An arginine in a loop of the target, a NifU N-terminal domain-containing protein of the NIF FeS cluster assembly system from Chloroflexota, was held by two neighbouring tyrosines of the starting nanobody, one using its backbone and the other its side chain.

Target: MDRQTRIDFILDHYENPRHYGALPDATVTQQGVNPGCGDRVTIYLRVDGDERITAITFEGEGCTISQAGASIVAEMFTGKTLADVEGASAEFILEMFGREIAATRLKCATLGLNATKEAVSRLRITDC

Starting nanobody: EVQLVESGGGVVQPGGSLRLSCAASGFTFSYYAMYWYRQAAGIERELIASISFFGFTSYVKSVKGRFTISRDNSENTMYLQMNSLRAEDTGLYYCATVRSPSKFGPAKDHWGQGTLVTVSS

Computed backbone of the complex, before any changes:
């Protein structure tokens, strides 16, 4: 993906977020925030009995990178399992944004992913 | 405007194969994840397969190993290869994508009209 296409892709996620909005029947809701900059993301997950994510949505406010990152995460993990989220590294985020942008904006770029991982961690605890 | 058109459904015997197609227009197809849903009579639509814009796939347990989702971004087309078909695979198959109509509006599911798959002897 060349640089201009990557920029256009990031902006498309920001301007046309996939899965934006609250999810009324969410199994778990988890907020992520970046201290000191005001970025925030709320992740909503609906999970079935096979530990599949049947819906993942988000709401939030913040920079283009944090909101596009949450949109990418919501799209990426629809239909995936809780184990898929637990095993995911930030590497796909770095590839999506390009390493230059991600290196300077890592906290922004990974906010949605980290909130999603925290949501899954809470599900694992409460299933007891 | 987003348009999704499914094709390739038909009648097939148990153990048979079909390949469904979803032709997409009205959006930058290569930027979006795509989904296959199916709906049996009297049942809610069920997400059965997904493919990310990177080509990463997922499947529900009942179709994993038998169905393969794929995409051709140069043709704006998604596919579902269905092998080892069973009677319980009978239903209406929909392709779908999700986007917001604006950056502050809620996301909207976009669906095709569906293509019917009937598995019977």
């Amino acid at each position: 993906m060349d640089r201009q296409t990557r920029i256009d892709f990031i902006l498309d996620h920001y301007e046309n977020p996939r899965h934006y909005g609250a999810l009324p029947d969410a199994t778990v809701t988890q907020q992520g925030v970046n201290p000191g900059c005001g970025d925030r993301v709320t992740i909503y997950l609906r999970v079935d009995g096979d530990e599949r994510i049947t819906a993942i949505t988000f709401e939030g406010e913040g920079c283009t990178i944090s909101q596009a990152g949450a949109s990418i995460v919501a799209e990426m993990f629809t239909g995936k399992t809780l184990a898929d989220v637990e095993g995911a590294s930030a590497e796909f985020i770095l590839e999506m944004f390009g390493r230059e942008i991600a290196a300077t904006r890592l906290k922004c770029a990974t906010l949605g992913l980290n909130a999603t991982k925290e949501a899954v961690s809470r599900l694992r605890i409460t299933d007891c | 405007e987003v348009q999704l058109v499914e094709s390739g459904g038909g009648v097939v015997q148990p153990g048979g194969s079909l390949r469904l197609s979803c032709a997409a227009s009205g959006f930058t197809f290569s930027y979006y994840a795509m989904y296959w849903y199916r709906q049996a009579a009297g049942i809610e639509r069920e997400l059965i397969a997904s493919i990310s814009f990177f080509g990463f796939t997922s499947y529900v347990k009942s179709v994993k190993g038998r169905f393969t989702i794929s995409r051709d971004n140069s043709e704006n087309t998604m596919y579902l290869q269905m092998n080892s078909l069973r009677a319980e695979d009978t239903g209406l198959y929909y392709c779908a994508t999700v986007r917001s109509p604006s950056k502050f509006g809620p996301a909207k599911d976009h669906w095709g009209q569906g293509t019917l798959v009937t598995v019977s002897s």

That arginine, target R18, lay in a loop also gripped by the nanobody's CDR3, while CDR2 phenylalanines covered a hydrophobic patch. Every structure and binding effect described here was computed, not measured. Numbering is sequential along each chain, and residues are the nanobody's unless marked as the target's.

## Y32R

Y32 in CDR1 lay against target D12 and R18 and hydrogen-bonded to both. With arginine there, the nanobody was predicted to bind much more weakly than the start, which remained the working design. No reliable pose emerged. A positive charge might suit target D12, but probably repelled target R18.

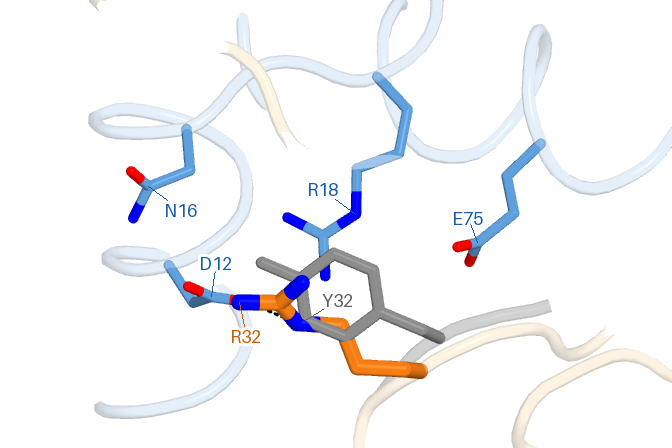
Y32R near target D12 and R18, with the old side chain gray, the new one orange and target residues blue. The close-ups each come from a single predicted structure, whose polar contacts are dashed; some don't hold up in repeat predictions, and the text doesn't count them.

## A107F

A107 in CDR3 touched target H19 and shared a backbone hydrogen bond with target Y20. Phenylalanine greatly reduced predicted binding and left the pose uncertain. Two backbones this close probably left little room for a ring.

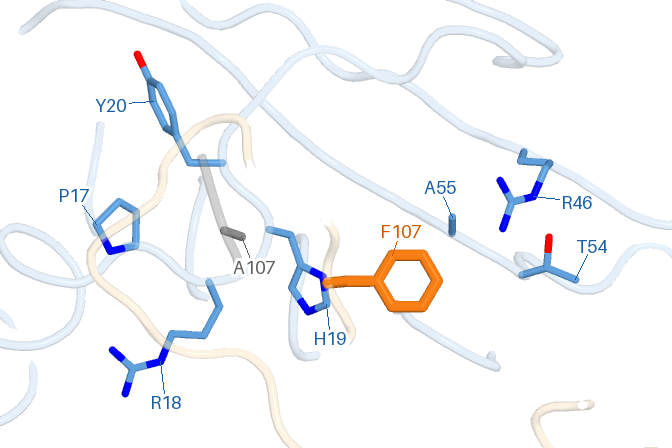
A107F laid onto the earlier pose, near target H19 and Y20.

## S52N

S52 in CDR2 only grazed target M76. The asparagine variant was predicted to bind more tightly and became the working design. N52 also just brushed that methionine, but the backbones of L47 and T57 gained hydrogen bonds to target R52 and K80, respectively. The benefit may have come from a shift in how the nanobody sat.

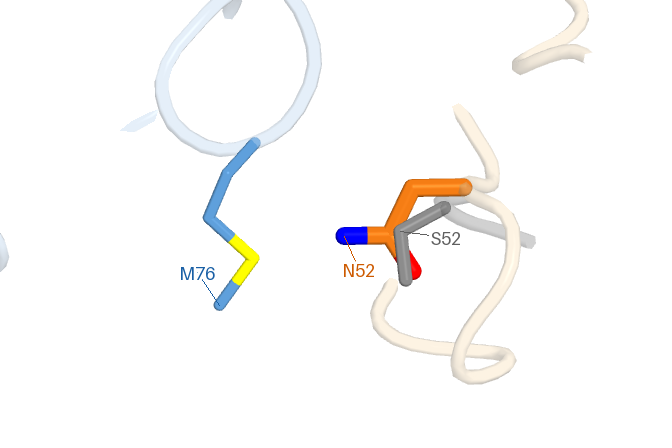
S52N beside target M76.

## Y31H+N52W

Y31 in CDR1 rested on target D8, F9 and D12, its backbone bonded to target R18, while N52 skimmed target M76. The pair was predicted to destabilize the complex severely, and no dependable arrangement was found. A smaller, more polar ring at 31 or crowding at 52 could have been responsible.

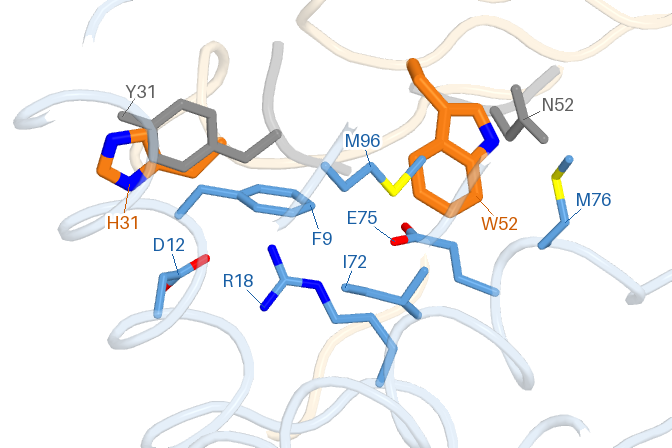
Y31H+N52W with target F9, D12, R18 and M76.

## Y31D+S58G

This variant replaced the same tyrosine along with CDR2's S58, which touched target G79 and K80 and hydrogen-bonded to the glycine's backbone. Predicted binding fell sharply, with no trustworthy pose. Aspartate may have been repelled by target D8 and D12, but the serine hydroxyl was lost too, so the effects could not be separated.

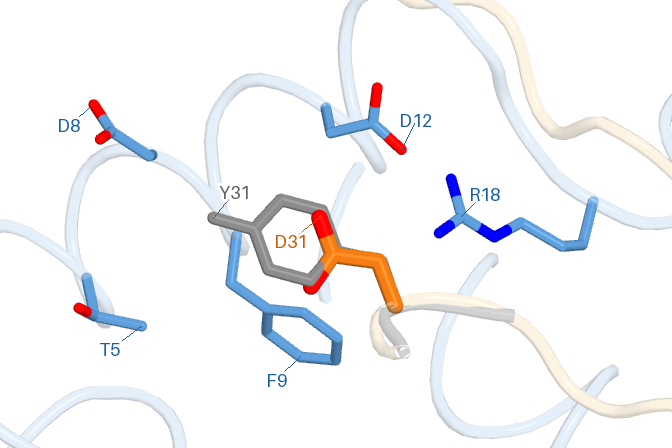
Y31D laid onto the earlier pose, near target D8, F9 and D12.

## D109Y

D109 in CDR3 had no persistent contact with the target. Tyrosine greatly improved predicted binding and joined S52N in the working design. Y109 made no steady contact either. Elsewhere, the S100 backbone gained a hydrogen bond to target N16 and F104 met target Y20, while K103 lost its packing against target E15. An effect on the shape of CDR3 was plausible, though the contacts offered no direct explanation.

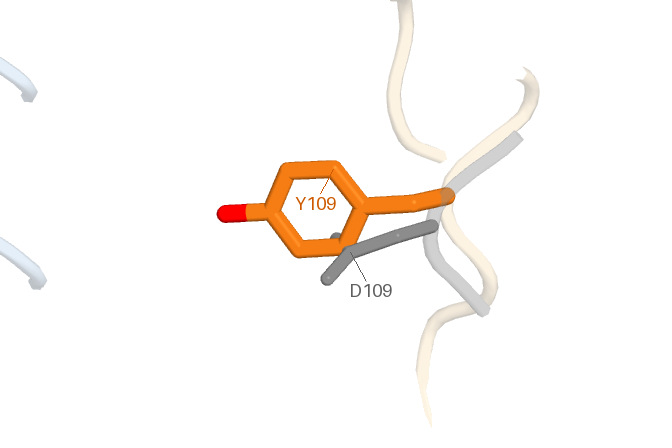
D109Y, with no target residue close enough to draw.

## K103I

K103 in CDR3 leaned on target Y14, and its backbone paired with that of target E15. The isoleucine variant was predicted to bind far more weakly and could not be placed reliably. A short, branched side chain may have lacked the reach or strained the backbone pairing.

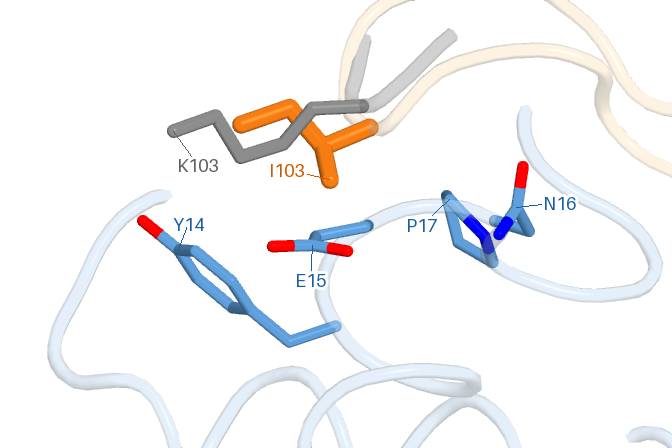
K103I near target Y14 and E15.

## Y31I

Isoleucine replaced the ring that spanned target D8, F9 and D12. Predicted binding was greatly reduced. I31 still touched target F9 and D12 and kept the backbone bond to target R18, but no longer reached target D8, and S100 lost its bond to target N16. Hydrophobicity alone apparently could not replace a broad, flat ring.

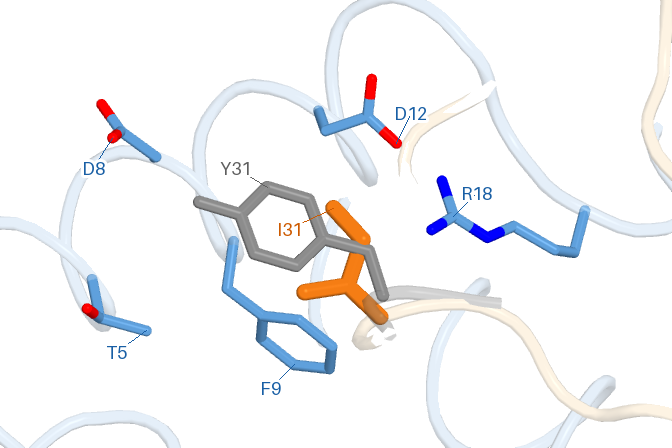
Y31I with target D8, F9, D12 and R18.

## Y35H+S58K

Y35 in CDR1 hydrogen-bonded to target H19 and touched target T78, while S58 sat against target G79 and bonded to its backbone. Together, the substitutions were predicted to destabilize the complex greatly, and its geometry was unresolved. Histidine may have been too short to bridge tyrosine's partners, or lysine too long for serine's niche.

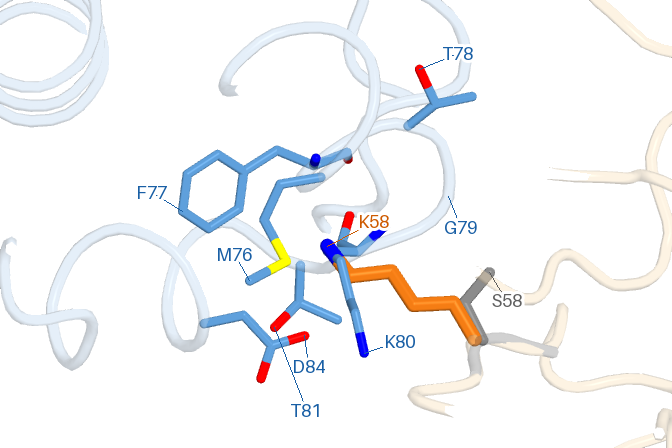
S58K laid onto the earlier pose, near target T78, G79 and K80.

## F56L+V98E

F56 in CDR2 covered target M76, and V98 in CDR3 contacted target H19. This variant was predicted to bind much more weakly, with no convincing pose. Burying a charge in place of valine was a plausible cost, although neither substitution was tried alone.

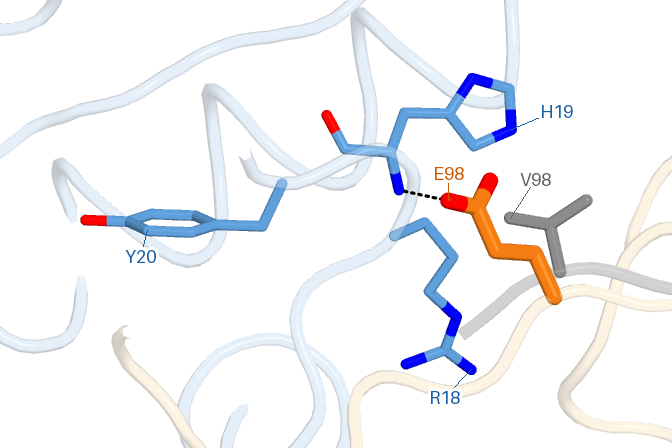
V98E near target R18, H19 and Y20.

## R99G

R99 in CDR3 lay against target N16. Glycine reduced predicted binding. G99 only brushed target P17, and hydrogen bonds disappeared from Y32 to target R18, S100 to target N16, and K103 to target E15. Such scattered losses suggested that glycine's flexibility had loosened the loop and its surroundings.

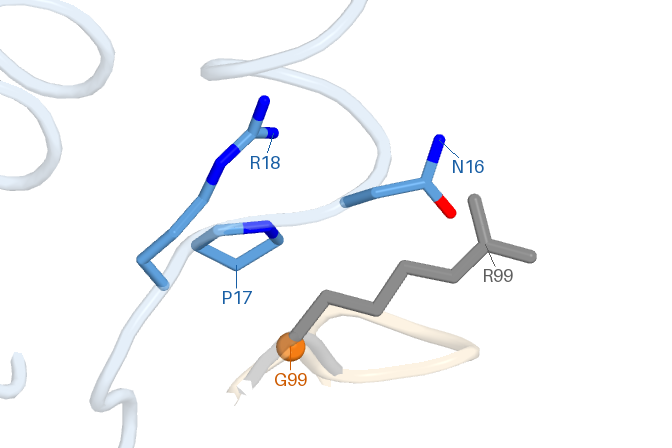
R99G beside target N16, P17 and R18.

## F53W+K103G

F53 in CDR2 had nestled among target M1, F9 and M96 in the starting complex, and K103 engaged target Y14 and E15. Predicted binding dropped steeply, and the nanobody's placement was doubtful. Tryptophan may have overfilled the hydrophobic patch, or glycine may have released CDR3.

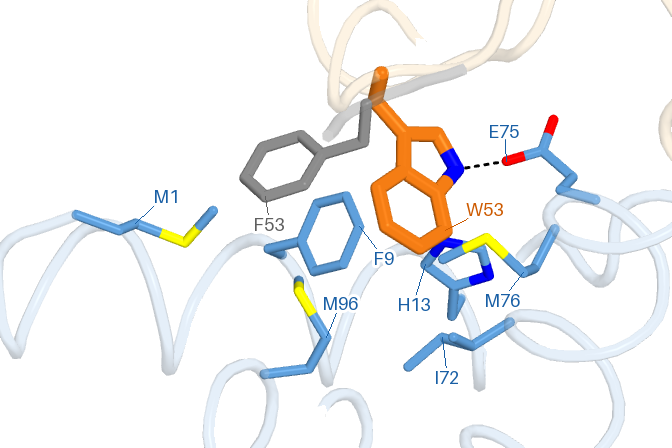
F53W among target M1, F9, M76 and M96.

## S100F

S100 in CDR3 hugged target P17, with backbone hydrogen bonds to target N16 and P17. Phenylalanine was predicted to destabilize the complex severely. No firm pose was obtained, but the ring probably kept the backbones from approaching each other.

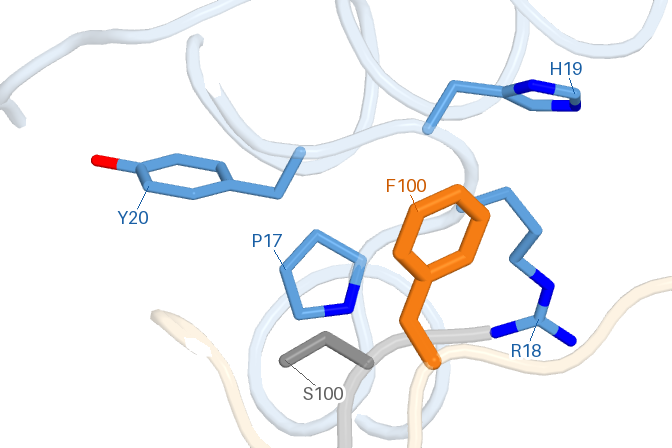
S100F near target P17 and Y20.

## Y31R

Arginine took the place of the tyrosine lying across target D8, F9 and D12. Despite the nearby acidic residues, predicted binding was much reduced, and the contacts could not be assigned. Charge apparently did not compensate for aromatic packing, and target R18 may have repelled it.

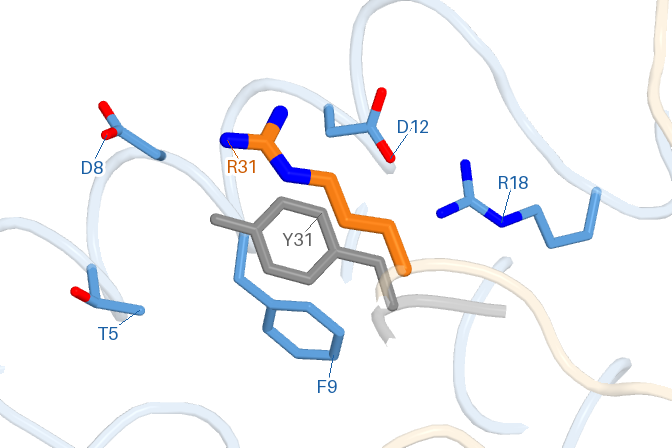
Y31R with target D8, F9, D12 and R18.

## S100Q

Glutamine kept the polarity of the serine beside target N16 and P17 but added length. The variant was predicted to bind far more weakly and lacked a well-defined pose. Since aromatic and polar replacements fared alike, size was the likely constraint.

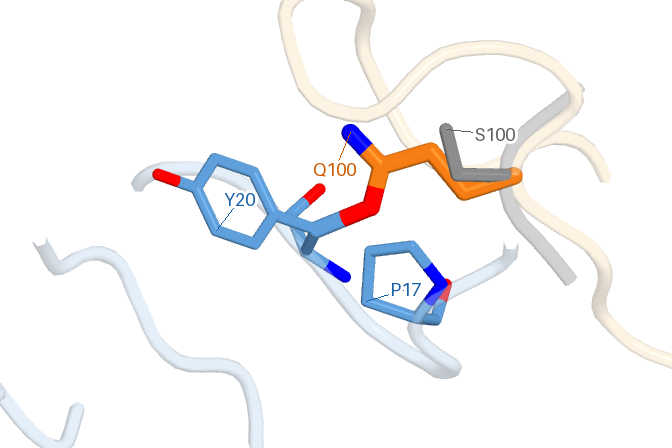
S100Q near target P17 and Y20.

## F56S+K103R

F56 rested on target M76, while K103 touched target Y14 and paired with the backbone of target E15. The substitutions were predicted to stabilize the complex, and both entered the working design.

S56 traded the methionine contact for a hydrogen bond to target K80. R103 kept lysine's contacts, added a hydrogen bond to target Y14 and packed against target E15. L47 also settled against target R52, although T57 lost its bond to target K80 and F104 left target Y20. The new polar contacts probably outweighed the losses, but neither substitution could be credited alone.

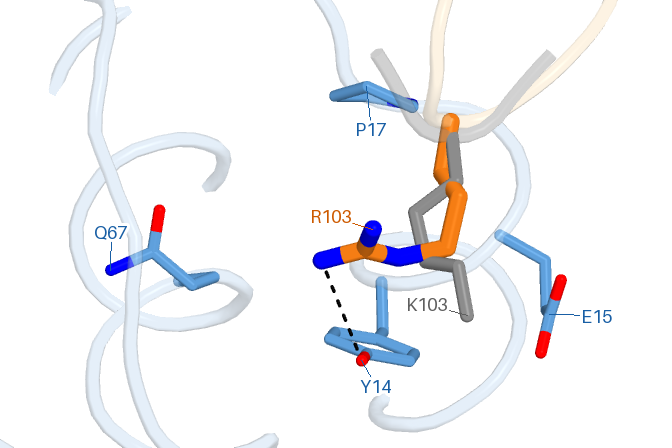
K103R with target Y14, E15, P17 and Q67.

## Y31L

Y31 still covered target D8, F9 and D12 when leucine replaced it. Predicted binding was reduced, so tyrosine stayed. L31 retained the contact with target F9 and the backbone bond to target R18 but lost both aspartates, and the S100 and P101 backbones lost their bonds to target N16. Like isoleucine, leucine seemed to cover too little of the helix.

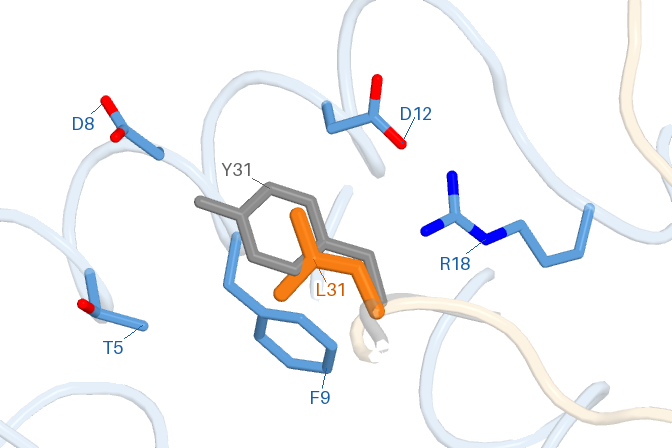
Y31L with target D8, F9, D12 and R18.

## The resulting design

The best design carried S52N+F56S+K103R+D109Y and was predicted to bind much more tightly than the start.

Final nanobody: EVQLVESGGGVVQPGGSLRLSCAASGFTFSYYAMYWYRQAAGIERELIASINFFGSTSYVKSVKGRFTISRDNSENTMYLQMNSLRAEDTGLYYCATVRSPSRFGPAKYHWGQGTLVTVSS

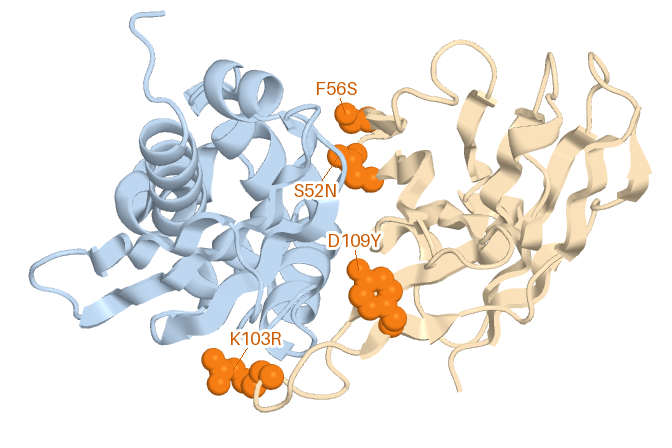
The final complex, with the target pale blue, the nanobody pale orange and side chains that differ from the start as orange spheres.

Against target D8, F9, D12 and R18, the predictions favored tyrosines at 31 and 32. Along target Y14 to Y20, they favored a CDR3 able to make backbone hydrogen bonds, with small residues at 100 and 107, arginine over glycine at 99, and a long, basic side chain at 103. Asparagine at 52 and tyrosine at 109 helped despite little or no direct contact.

The modelled interface also placed F53 and F54 on the hydrophobic patch, Y35 and V98 against target H19, and serines at 50, 56 and 58 along target T78 to K80, though none of these positions was tested alone. Above all, the predictions argued against charged or aliphatic replacements at 31, arginine at 32, isoleucine at 103, and added bulk where CDR3 met the target's backbone.